Biochemist: The target is holo-[acyl-carrier-protein] synthase: MITGIGLDVIETERIAEKIQKEQGFRELIFAPEEVDYCEPKTHKYEHYAARFAAKEAFFKALGTGWTTGTAFNEIIVLGDENGKPELKLTGQTAATLQYLSLDKVKISLSHLKNIAAAVVVIED

The starting nanobody is: QVQLQESGGGLVQAGGSLRLSCTYSGQIFRNGFMGWFRQAPGKERETVATIFTSNGRTQYADAVKGRFTISRDNAKDTVYLEMNSLKPEDTAVYYCASRELTRDGDLSANWGQGTQVTVSS

This is the structural model for those sequences.
Amino acid sequence: MITGIGLDVIETERIAEKIQKEQGFRELIFAPEEVDYCEPKTHKYEHYAARFAAKEAFFKALGTGWTTGTAFNEIIVLGDENGKPELKLTGQTAATLQYLSLDKVKISLSHLKNIAAAVVVIED
Amino acid sequence: QVQLQESGGGLVQAGGSLRLSCTYSGQIFRNGFMGWFRQAPGKERETVATIFTSNGRTQYADAVKGRFTISRDNAKDTVYLEMNSLKPEDTAVYYCASRELTRDGDLSANWGQGTQVTVSS
């Protein structure tokens, strides 16, 4: 049964500007694994923006926002063994959401040069 | 609001060691980090080391890797900077800071008043 759905759309340039300030935004939002994936990409900010959109969509699907017990860099968006995007929870965020049975998550991502979008579905 | 108080600065000879302490009060959010920053005369303030609230991951400026260690003691509400193998180039005012993600997606900052570290040849 679907217990939550979230959608987010974001301008790629907004994410690029925050990362380019080099004031900790990248490391606060993205796990090391995500940085290692995105940084070598020719259009890296499109990939960063898609992952940010996925995390925002995830918090919308939860209905709680990102202020209670969760952290952006404990939500990891990478490809599985076949390259299909998936969302993985780690740390205290994982412990909290697994206890609440809110850890069964499906995602889809898309991006253009200037826009990234993500949809997240939470199943019980 | 986080309030920050640095201590532990002083004069030390090259090759020596110091430990800086930053005691904090107020609420620390999981989408944030604390860190040490420094400013030498005539230069811009630069990042030295950071520690993230959610996962405890640390980062270091290249110039201090292997010599400095940032750590956090939650029981004492204190962040430390252990500085070893100090060089005259490390001479600066060292600031503790707390940064957190705001609802607008920006990073706020709360700064301490700074503590002077002077490394003599």

How does it sit?

Structural biologist: Every structure and binding effect here is computed, not measured. Numbering runs sequentially along each chain, without an antibody scheme. The nanobody's CDR1 lies against target G24, the stretch from G69 to E74, and Q92. CDR2 meets target E27, L28, P32 and N73, while CDR3 reaches target K18, Q23 and a hydrophobic patch around F25.

Biochemist: What does F33M do in the binder's CDR1?

Structural biologist: Predicted binding is essentially unchanged. Phenylalanine rests on target G24, and the more flexible methionine keeps that contact and adds L28, to no evident benefit. The starting design remains the parent, the best so far, on which each mutant is built.

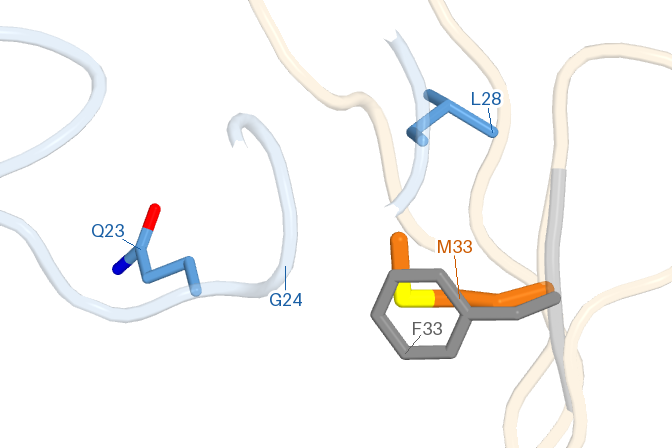
F33M near target Q23, G24 and L28, with the old side chain gray, the new one orange and target residues blue. Only one of the repeated predictions is pictured each time, with dashes for its possible hydrogen bonds; the text goes by what most predictions agree on, which may be fewer bonds.

Biochemist: And R30H, in the same loop?

Structural biologist: That is predicted to weaken binding sharply. Arginine lies against target G69 and Q92 and forms a salt bridge with E74. Histidine is shorter and mostly uncharged, so it probably cannot replace that bridge, though the mutant has no reliable pose to inspect.

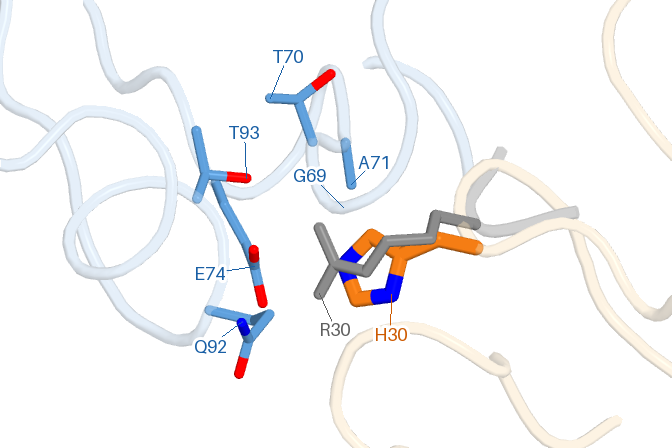
R30H near target G69, E74 and Q92.

Biochemist: What about N31L with R99L in CDR3?

Structural biologist: Together they are predicted to weaken binding greatly, and the pose becomes uncertain. Binder N31 hydrogen-bonds to the backbone of target T70 and F72, and binder R99 to target Q23. Leucine side chains cannot make such bonds, but either edit could be responsible.

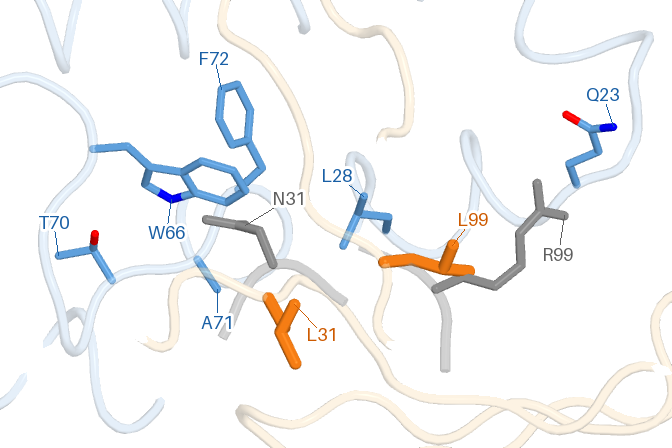
N31L and R99L near target Q23, T70 and F72.

Biochemist: How does S54G fare in CDR2?

Structural biologist: The prediction is weaker binding, with no dependable placement. Glycine removes the hydroxyl available for the hydrogen bond to target N73, and may also loosen the loop.

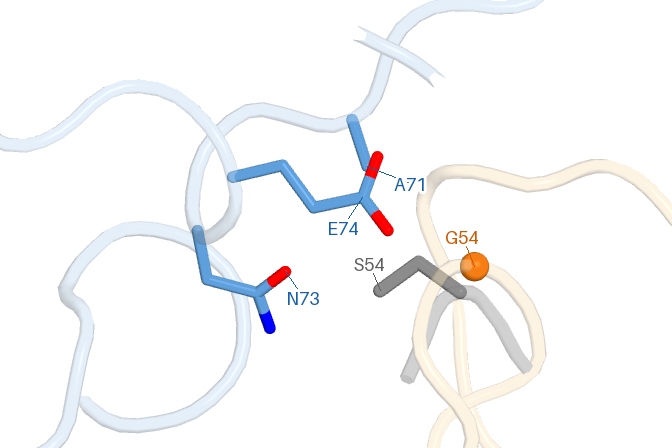
S54G near target A71, N73 and E74.

Biochemist: Suppose F33I is combined with R99Q?

Structural biologist: Predicted binding weakens drastically, leaving no trustworthy pose. Branched isoleucine may fit against target G24 less well than phenylalanine or methionine, or glutamine may fall short of target Q23, which arginine reaches. The pair cannot tell us which.

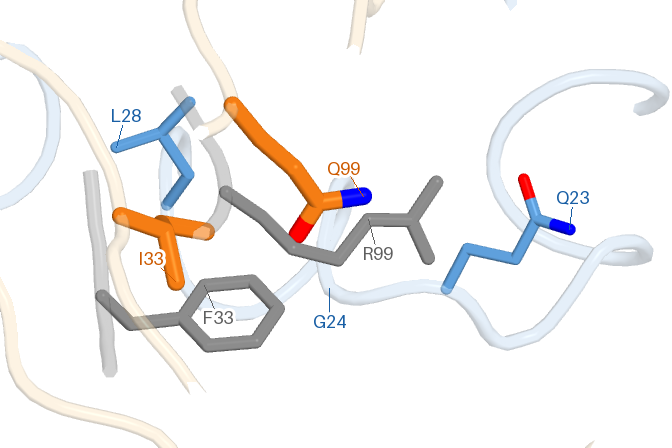
F33I and R99Q near target Q23, G24 and L28.

Biochemist: And D106N with L107F, both in CDR3?

Structural biologist: This mutant is predicted to weaken binding severely and cannot be placed with confidence. Asparagine gives up aspartate's salt bridge with target K18, while phenylalanine adds bulk where leucine meets target F25. Either might matter.

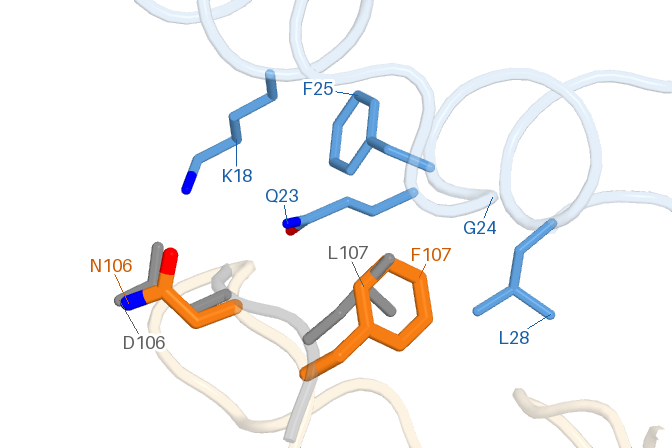
D106N and L107F near target K18 and F25.

Biochemist: What happens with R57E in CDR2 plus L101E in CDR3?

Structural biologist: Binding is predicted to weaken greatly, with no credible pose. Binder R57 rests on target P32, and binder L101 nestles among target F25, L28, I29, W66 and F72. Burying a charge in that hydrophobic pocket is the likelier problem, although the charge reversal at 57 may contribute.

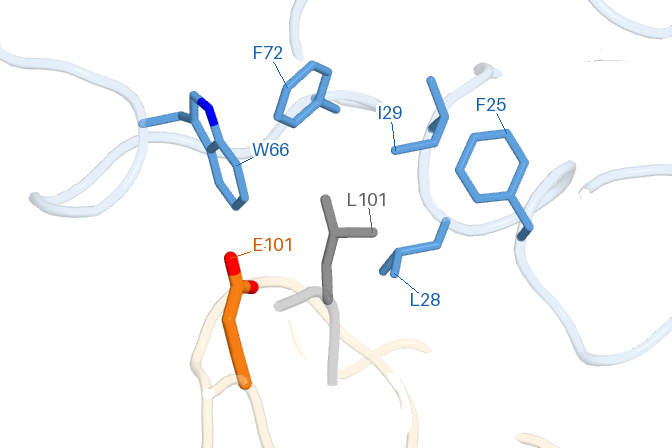
L101E, laid onto the parent's pose, among target F25, L28, I29, W66 and F72.

Biochemist: What about G105L in CDR3?

Structural biologist: It is predicted to strengthen binding greatly. Glycine offers only a backbone hydrogen bond to target K18, whereas leucine packs against the target's R14, K18, F25 and F52. It probably fills an empty space between aromatic rings and the greasy stems of the charged side chains. Elsewhere, binder R30 gains target T70 and binder R103 gains W66, while binder N31 loses its T70 bond and binder L107 leaves F25. This mutant becomes the parent.

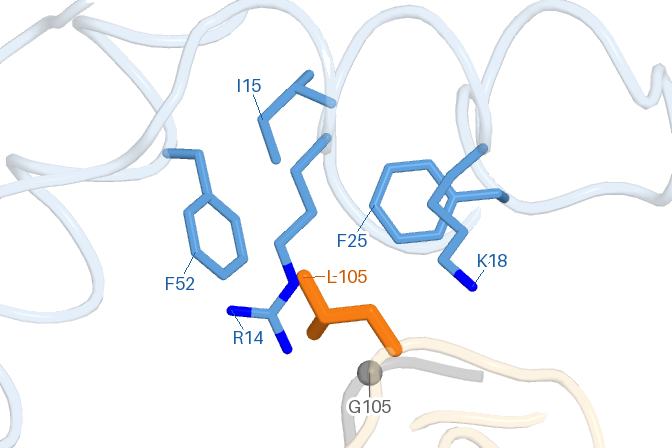
G105L among target R14, I15, K18, F25 and F52.

Biochemist: On that parent, what do R99K and D106N do?

Structural biologist: The pair is predicted to strengthen binding, and both edits carry forward. Binder R99 by now only grazes target Q23, and lysine makes no steady contact. Asparagine at 106 trades the salt bridge with target K18 for a hydrogen bond. Binder L105 gains a backbone bond to K18 but loses target F25, and framework T47 bonds to target Q23 as binder L107 leaves it. Neither edit can be credited alone, but the salt bridge looks dispensable here.

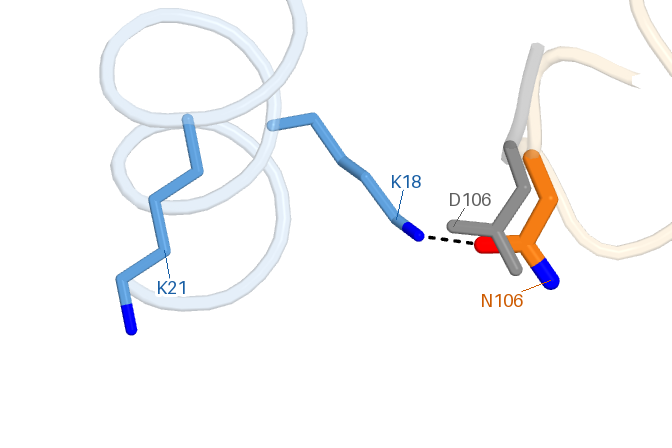
D106N near target K18 and K21.

Biochemist: And then N106Y?

Structural biologist: Tyrosine there is predicted to weaken binding. It hardly reaches target K18, so asparagine's hydrogen bond is lost. A compact polar group seems better placed to meet that lysine.

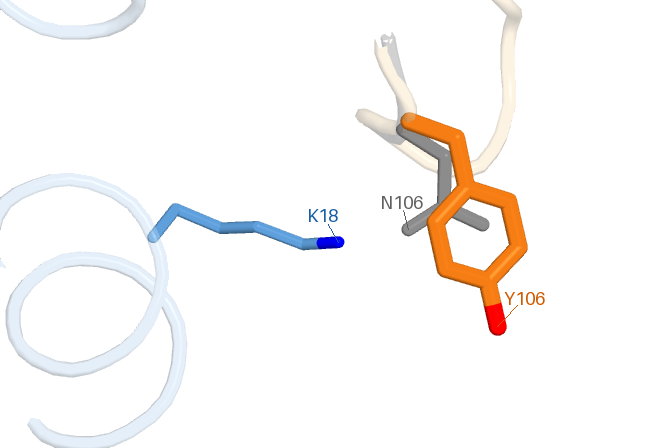
N106Y near target K18.

Biochemist: How about Q59G in CDR2 with R103N in CDR3?

Structural biologist: A large weakening of binding is predicted. Binder Q59 packs against and hydrogen-bonds to target E27, and glycine loses both interactions. Position 103 only brushes target W66 before and after, and binder S54 gains contact with target E74. I suspect Q59G, though it is not isolated.

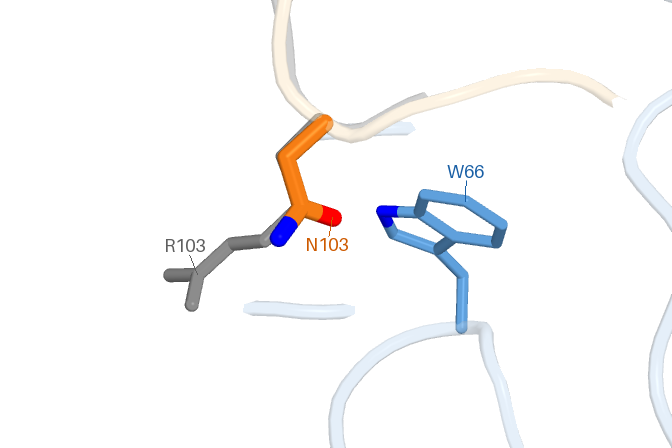
R103N near target W66.

Biochemist: What does R30K give?

Structural biologist: Despite keeping the charge, it is predicted to weaken binding. Lysine retains only target G69, losing T70, Q92 and the E74 salt bridge, although binder S54 picks up E74. Arginine's reach and broad guanidinium group appear to matter.

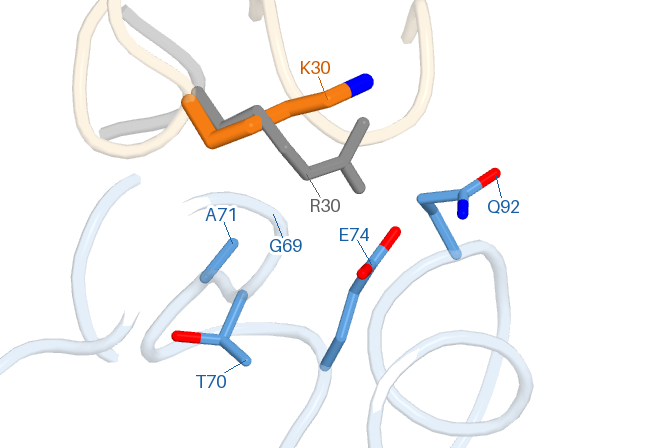
R30K near target G69, T70, E74 and Q92.

Biochemist: And L101M?

Structural biologist: Predicted binding weakens. Methionine still meets target F25, L28, I29 and W66 but loses F72. Leucine's branched shape probably fills the pocket better, so hydrophobicity alone seems insufficient.

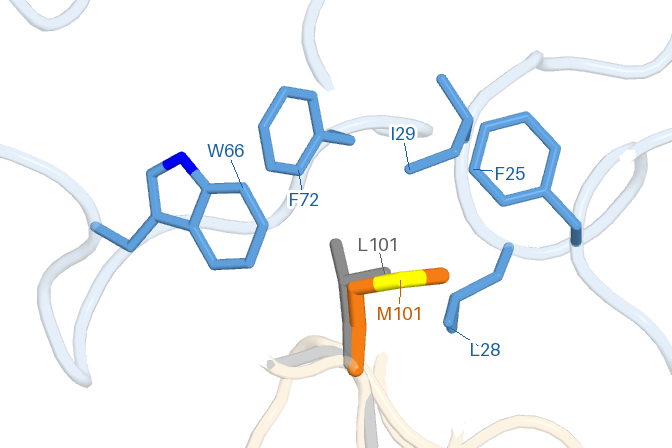
L101M among target F25, L28, I29, W66 and F72.

Biochemist: What about R57Y together with R103P?

Structural biologist: They leave predicted binding about level, so the parent stays. Tyrosine keeps arginine's contact with target P32 and adds E27, while proline, like the arginine it replaces, only skims target W66. Both positions seem tolerant, unless the effects cancel.

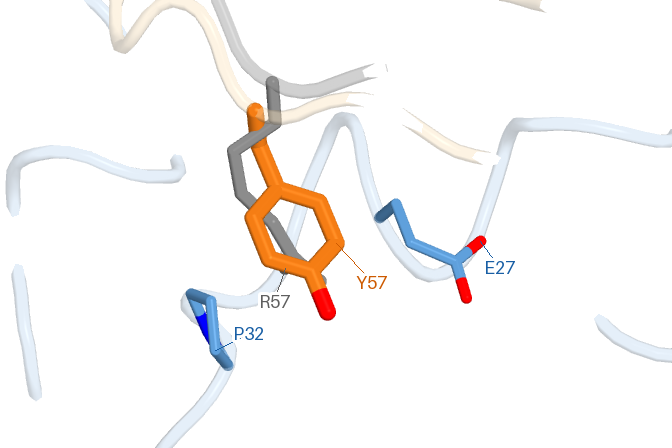
R57Y near target E27 and P32.

Biochemist: How does R30F fare?

Structural biologist: It is predicted to weaken binding. The ring lies against target G69, T70, A71, E74 and Q92 but cannot form arginine's salt bridge. Binder F33 gains target L28, yet binder N31 loses its packing on F72, S54 its bond to N73, and L101 its contact with L28. Broad packing apparently does not make up for these losses.

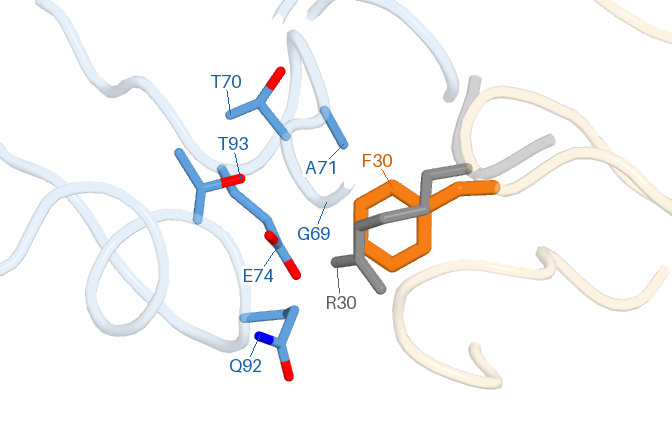
R30F near target G69, T70, A71, E74 and Q92.

Biochemist: And G32S in CDR1?

Structural biologist: Serine is predicted to strengthen binding, making this the new parent. Like glycine, it scarcely touches target L28, and the only added contact is between binder S54 and target E74. Weaker mutants gain that too, so the contacts do not explain the result. Serine might steady the loop.

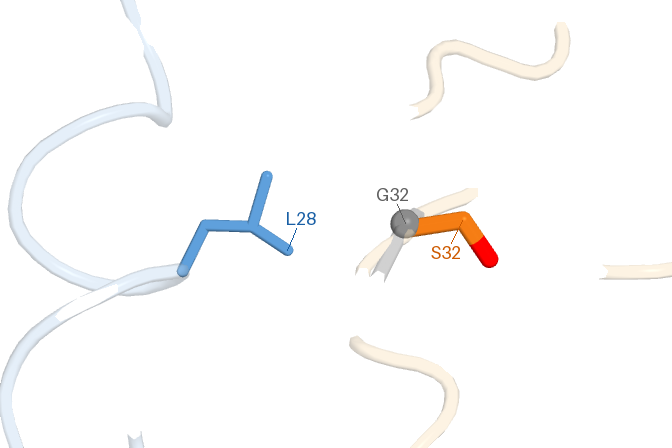
G32S near target L28.

Biochemist: What about N31D combined with S54G?

Structural biologist: The combination is predicted to weaken binding sharply and has no reliable pose. Binder N31 packs on target A71 and F72 and bonds to the F72 backbone, while binder S54 engages target N73 and E74. Aspartate lacks the amide's hydrogen-bond donor and brings negative charge near E74. Since S54G alone is unfavorable on the starting design, the share due to N31D is unclear.

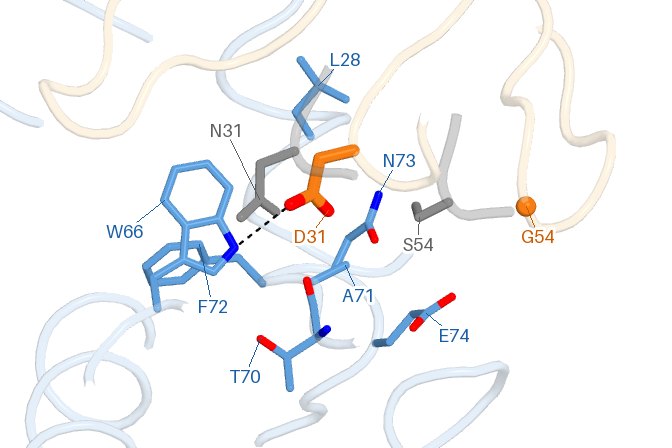
N31D and S54G near target A71, F72, N73 and E74.

Biochemist: Which design comes out best overall?

Structural biologist: The one carrying G32S, R99K, G105L and D106N. It has a confident modelled interface and is predicted to bind far more strongly than the start. Its sequence is: QVQLQESGGGLVQAGGSLRLSCTYSGQIFRNSFMGWFRQAPGKERETVATIFTSNGRTQYADAVKGRFTISRDNAKDTVYLEMNSLKPEDTAVYYCASKELTRDLNLSANWGQGTQVTVSS

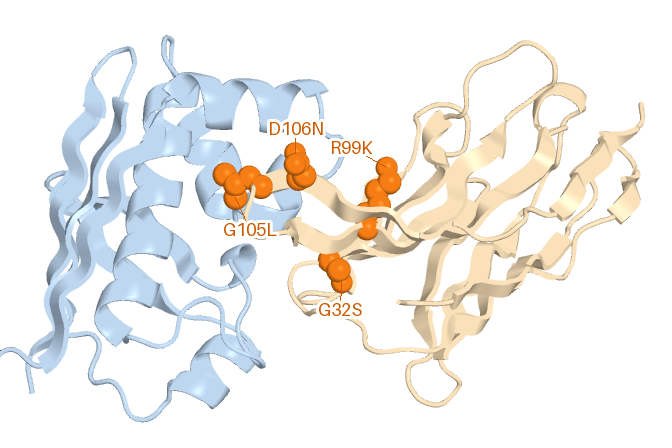
The final complex, with the target pale blue, the binder pale orange and side chains that differ from the start as orange spheres.

Biochemist: So what does this target want from a binder?

Structural biologist: The predictions favor two hydrophobic anchors in CDR3: leucine at 101, against target F25, I29, W66 and F72, and leucine at 105, against target R14 and F52. Around them, they favor arginine at 30 for target E74, serine at 54 for N73, and a compact polar residue such as asparagine at 106 for K18. Serine at 32 helps for unclear reasons. The amides of binder N31 and Q59, bonding to target F72 and E27, look worth keeping, though that evidence comes from paired edits.

Methionine at 33, and tyrosine at 57 with proline at 103, appear tolerated. The predictions argue against histidine, lysine or phenylalanine at 30, glycine at 54, tyrosine at 106, and methionine or, probably, a charged side chain at 101.